User: An arginine lies among the hydrophobic strand residues of this bacterial pilus assembly protein, at the site where a nanobody is modelled. How do the two meet?

Target: MIRPALLLSFLLAIAPSSHAGTPQISVGPLFDYLPANSSHLLKRIRNTGEGTAYVRVEVSQMHFNGEGKPVEVPVDTAALARSADGAEGLIASPGRLIIAANGQQATRLVYRGTRDEERYFRLRFIPVLPTTDEFSLSEAQAQEAAGLSSAIHVFTGYGTILFVPPTNPRYDTRIEGNVVHNQGNATLVLDNLRYCEQASPDTCTPGVLAHVRPGNSYELNAGPARFARFDLLEGDAKRRVDARR

Starting nanobody: EVQLVESGGGLVQPGGSLRLSCAASRFAIGDFGMYWVRQAPGKGLEWVSEISAGSGTTKYPDSVKGRFTISRDNAKNTLYLQMNSLRPEDTAVYYCAADWGDSPGRYILFPDYRGQGTLVTVSS

Reply: The structures here are predictions, and every verdict on binding comes from scoring their interfaces, not from measurement. Numbering is sequential along each chain, with no antibody scheme.

That arginine, target R122, forms a salt bridge with binder D99 and a hydrogen bond with the backbone of binder W100, both in CDR3. The tryptophan rests against target F31, M62, F64, I161 and F163. In the binder's CDR1, R26 pairs backbones with target L209, and D31 hydrogen-bonds to target Y218.

User: What does G30D+L109D do to the binder?

Reply: G30 in CDR1 has no stable contact, while L109 in CDR3 leans on target T156. This candidate is predicted to bind far more tightly and becomes the working design. D30 hydrogen-bonds to target Y218 and N221, and D109 has no lasting partner. The pose shifts, bringing binder D31 to target A210 and H211 and parting binder D99 from target R122. The added CDR1 hydrogen bonds may explain the gain, though neither mutation is tested alone.

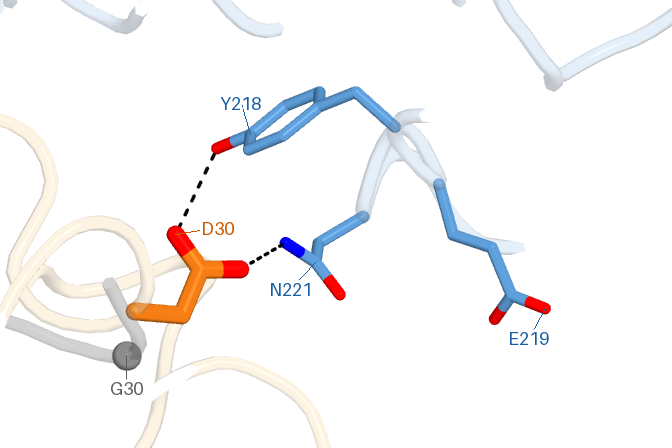
G30D near target Y218 and N221, with the old side chain gray, the new one orange and target residues blue. These views use one predicted model apiece and draw its polar contacts as dashes; the description keeps to bonds found in a majority of the models.

User: What about adding D31Q+I108P?

Reply: Binder D31 touches target A210 and hydrogen-bonds to H211, whereas I108 in CDR3 has no regular partner. The pair is predicted to improve binding, so both join the working design. Q31 keeps the bond to the backbone of target H211, loses the other, and also lies against Y218. P108 makes no firm contact. Glutamine's reach or proline's stiffening of the loop could be responsible.

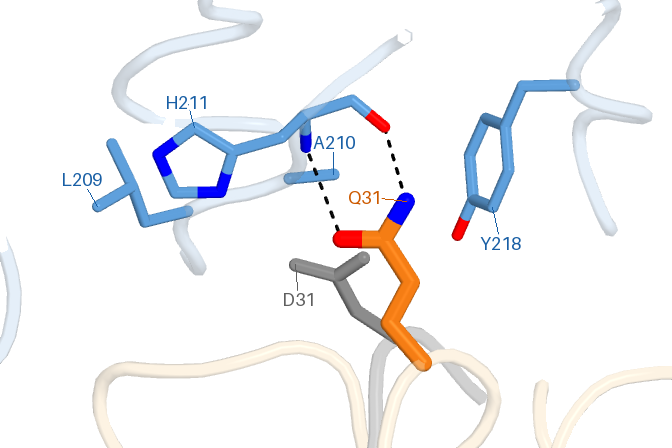
D31Q beside target A210, H211 and Y218.

User: How does E50D+F110W fare?

Reply: E50 in CDR2 forms a salt bridge with target K69. F110 in CDR3 rests on target I126, and its backbone bonds to target R124. The candidate is about level by the score, so the working design stands. W110 keeps both contacts, while the shorter D50 loses its bridge, which suggests that bridge is dispensable.

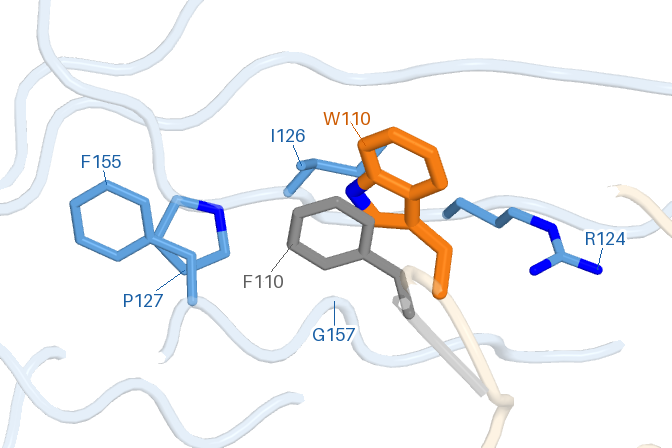
F110W near target R124 and I126.

User: And D30N+G101L?

Reply: Binder D30 bonds to target Y218 and N221, and G101 in CDR3 grazes target F64 and P70. This is a poorer predicted binder and is set aside. N30 holds Y218 but loses N221, while L101 settles against F64 and P70. The cost could lie in the lost bond or charge, or in giving up glycine's flexibility.

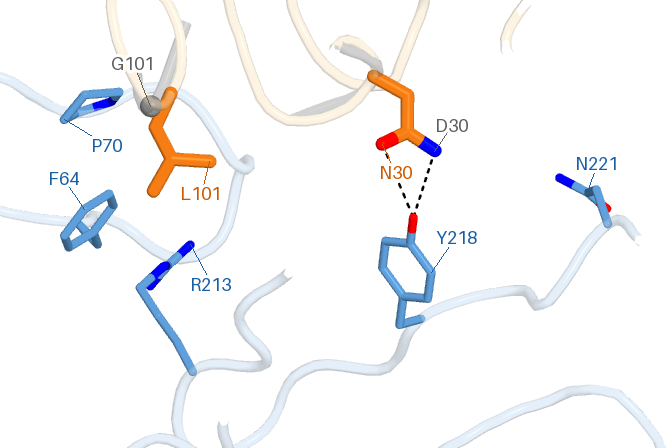
G101L and D30N with target F64, P70, Y218 and N221.

User: What happens with D102N+R106G?

Reply: In CDR3, D102 lies against target K69 and R106 brushes target P74. Predicted binding hardly changes, and neither is kept. N102 only skims target K69 and P70, and G106 has no partner. Binder S103 loses its bond to target E72, and one salt bridge replaces another nearby, so the changes may offset each other.

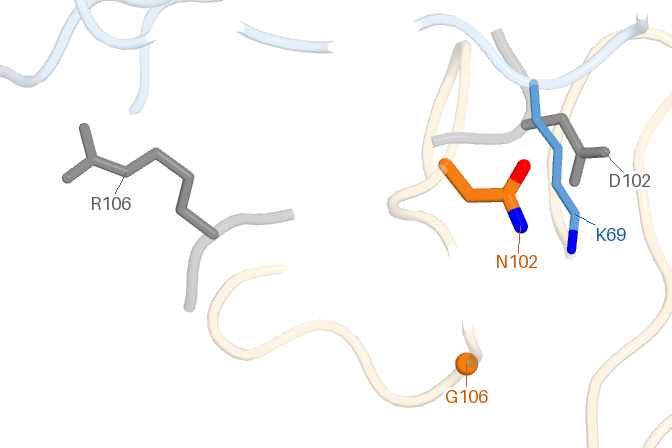
D102N and R106G near target K69, with the old binder laid onto the new pose.

User: What of G101R+D102A?

Reply: Binder G101 lightly meets target F64 and P70, and D102 contacts target K69. The result is comparable by the score, leaving the working design as it is. R101 lies against F64 and P70 but approaches the positive target R213, so repulsion may cancel the added packing. A102 loses its contact.

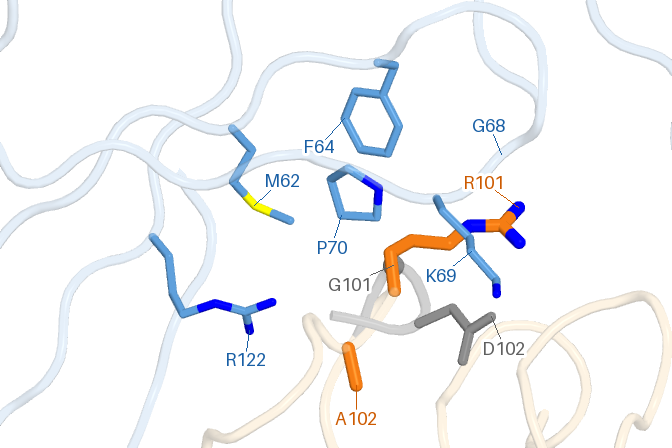
G101R and D102A near target F64, K69 and P70.

User: How does R26M+F110Y compare?

Reply: Binder R26 pairs backbones with target L209, and F110 meets target R124 and I126. The candidate is predicted to bind about as tightly and is not adopted. M26 and Y110 preserve those contacts, probably because the hydrogen bonds use the binder's backbone and tyrosine retains the ring.

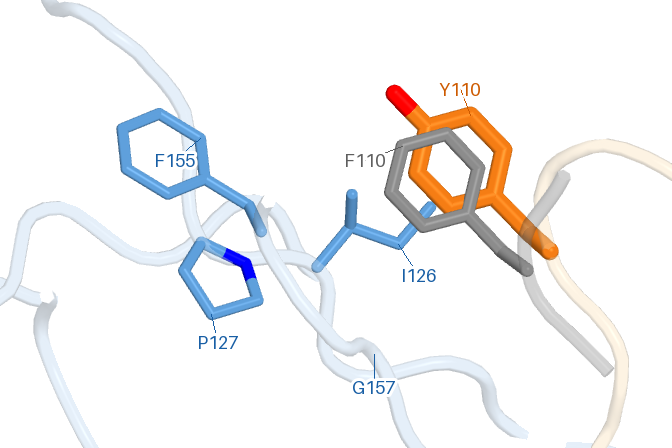
F110Y beside target I126 and F155.

User: And R26S+F110Y?

Reply: The starting contacts are again target L209 for R26, and target R124 and I126 for F110. This is an equivalent predicted binder, so nothing is carried forward. Even the small S26 keeps the backbone pairing, suggesting that its side chain matters little. Y110 adds packing against target R124 and G157 without evident benefit.

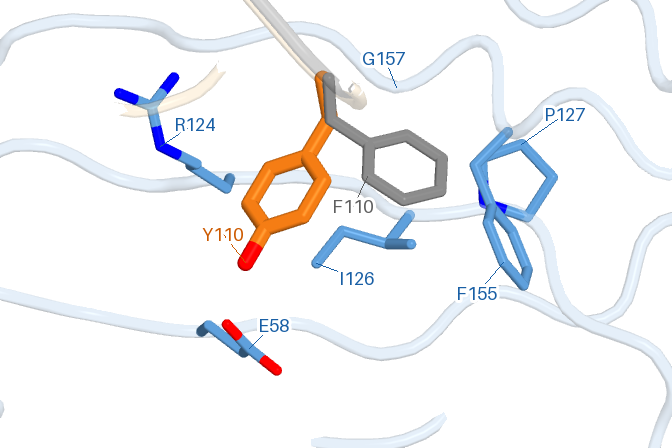
F110Y among target R124, I126 and G157.

User: What does A28P+W100F do?

Reply: A28 in CDR1 also pairs backbones with target L209, and binder W100 covers the hydrophobic patch around target F31 and I161. The candidate is far inferior by the score and is dropped. Its placement is too uncertain for contacts to be read. Proline lacks an amide hydrogen and may disrupt the pairing, while phenylalanine offers less surface, but their effects cannot be separated.

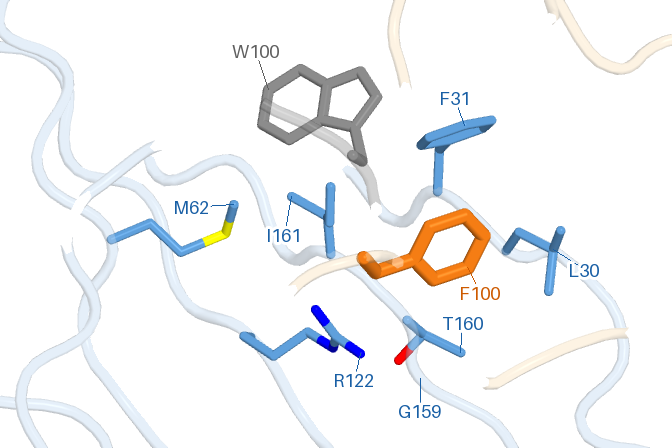
W100F with target F31, M62, R122 and I161.

User: What about A28W+D102E?

Reply: Binder A28 has that backbone bond to target L209, and D102 rests on target K69. The candidate is predicted to bind far more weakly and is rejected. W28 lies against target Y195 and V208, but binder positions 26 and 28 both lose their bonds to L209. E102 just reaches target P70, and links to target K69 and E72 disappear. The bulky ring plausibly pries CDR1 off the strand, though D102E may contribute.

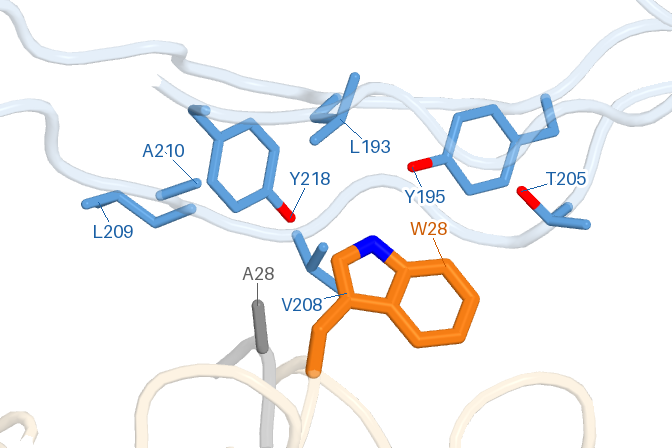
A28W near target Y195, V208 and L209.

User: How does K59I+Y113T turn out?

Reply: K59 in CDR2 sits near the like-charged target K69, and Y113 in CDR3 contacts target L30 and Y158. Predicted binding stays about the same, as does the working design. Neither new residue keeps a stable contact. Relief of repulsion might balance lost packing, or both may be minor.

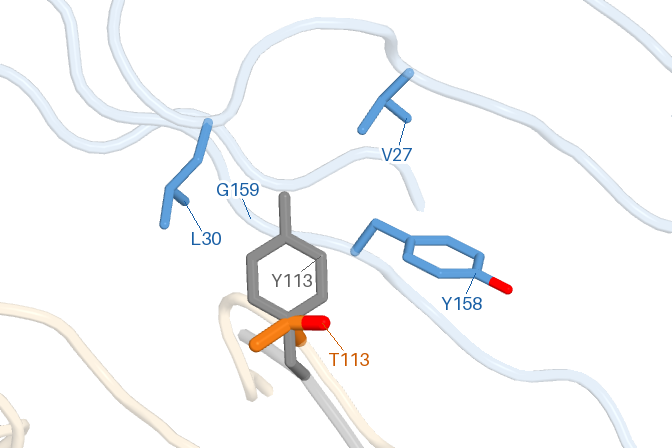
Y113T near target L30 and Y158.

User: What follows from F27N+W100L?

Reply: F27 in CDR1 skims target V208 and L209, while binder W100 spans the hydrophobic patch and bonds to target R122. By the score this is roughly a tie, and it is not retained. The pose shifts, with L100 against target G159, T160 and I161 and N27 making only glancing contacts. Binder D99 gains a bridge to target R122 as several other CDR3 contacts lapse. The contacts do not readily explain why losing tryptophan costs so little.

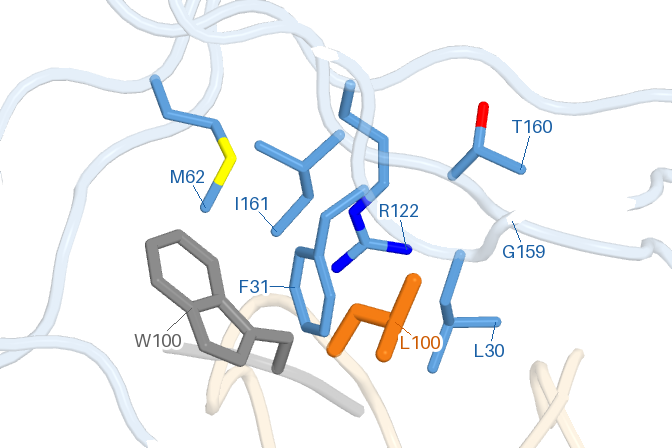
W100L near target G159, T160 and I161.

User: And Y107F+F110I?

Reply: Y107 in CDR3 has no settled partner, and binder F110 engages target R124 and I126. The candidate is a similar predicted binder and is not taken up. F107 stays free. I110 loses the backbone bond but nestles against target R124, I126, G157 and Y158, so an aliphatic side chain seems able to replace the ring.

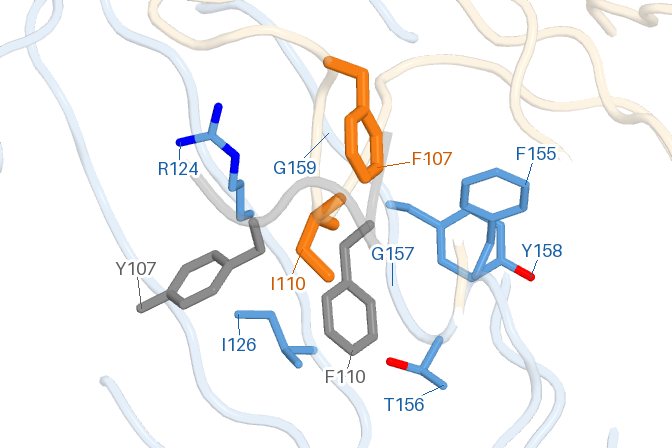
F110I and Y107F with target R124, I126, G157 and Y158.

User: What is the effect of D102Q+P104D?

Reply: In CDR3, D102 contacts target K69 and P104 grazes target E72. The pair is predicted to leave binding much as it is, and the working design holds. Both new residues brush K69, and binder S103 loses its bond to E72. This stretch appears to contribute little.

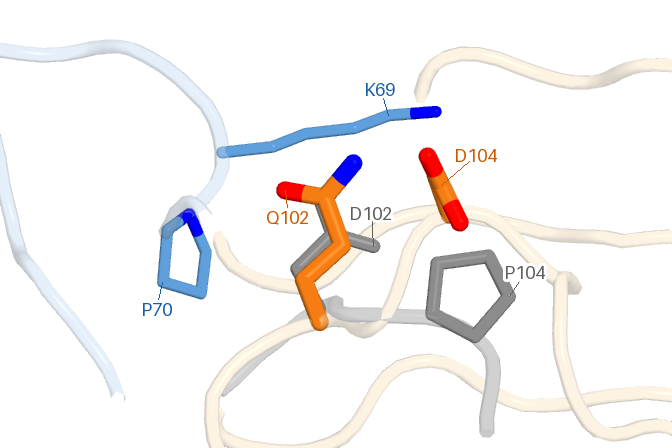
D102Q and P104D near target K69 and P70.

User: How about K59R+Y107S?

Reply: Binder K59 is close to target K69, and Y107 has no persistent contact. The candidate is neither superior nor inferior by the score and is left aside. Neither replacement engages the target steadily. Binder D99 and D112 lose their bridges to target R124, hinting that these are not essential.

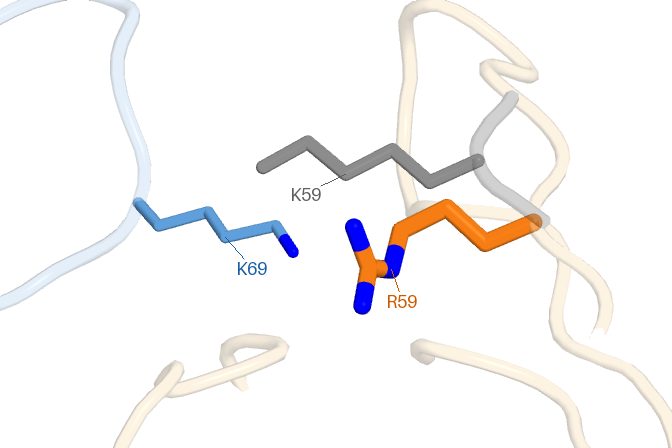
K59R near target K69.

User: What does D30E+D99N give?

Reply: Binder D30 bonds to target Y218 and N221, and D99 pairs with target R124. Predicted binding is essentially unchanged, so neither mutation is kept. E30 holds Y218 but loses N221, and N99 only grazes R124. Since N30 also loses N221, that loss alone is unlikely to explain the poorer D30N+G101L result, leaving the missing charge or G101L as possible causes.

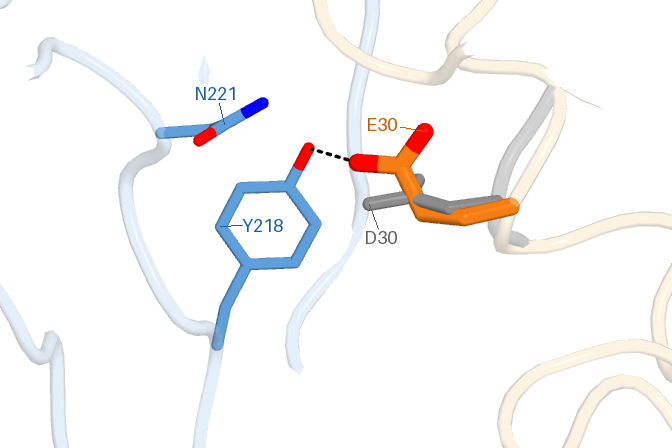
D30E beside target Y218 and N221.

User: Which design comes out best overall?

Reply: The working design, carrying G30D+D31Q+I108P+L109D, which is predicted to bind far more tightly than the start and has a confidently modelled interface.

Its sequence: EVQLVESGGGLVQPGGSLRLSCAASRFAIDQFGMYWVRQAPGKGLEWVSEISAGSGTTKYPDSVKGRFTISRDNAKNTLYLQMNSLRPEDTAVYYCAADWGDSPGRYPDFPDYRGQGTLVTVSS

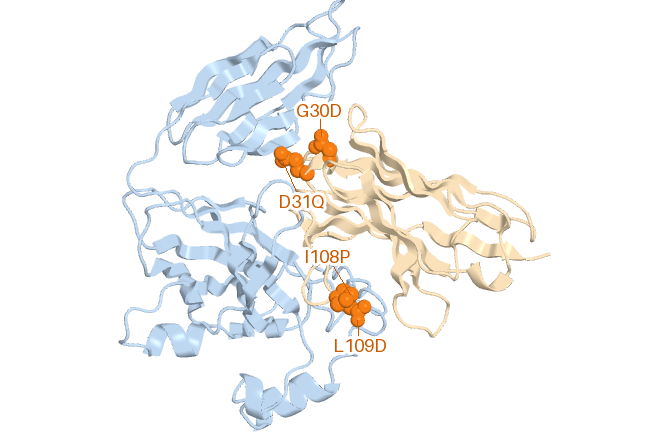
The whole final complex, with the target pale blue, the binder pale orange and side chains that differ from the start as orange spheres.

User: What does this target want from a binder?

Reply: The predictions favor a CDR1 lying along the target strand at L209, held by the backbones of binder positions 26 and 28. Position 26 accepts varied side chains, while 28 appears best kept small and able to hydrogen-bond. They also favor an acidic residue at 30 facing target Y218 and glutamine at 31 beside target H211, though these arrive together with D109 and P108, which may share the credit.

In CDR3, the models favor hydrophobic side chains at 100, on the patch around target I161, and at 110, against target I126. Tryptophan spans the patch, leucine is tolerated there in a shifted pose, and 110 takes aromatics or isoleucine. Individual polar contacts with target K69, E72 and R124 look replaceable. The combinations to avoid are those with proline or tryptophan at binder position 28, and D30N together with G101L.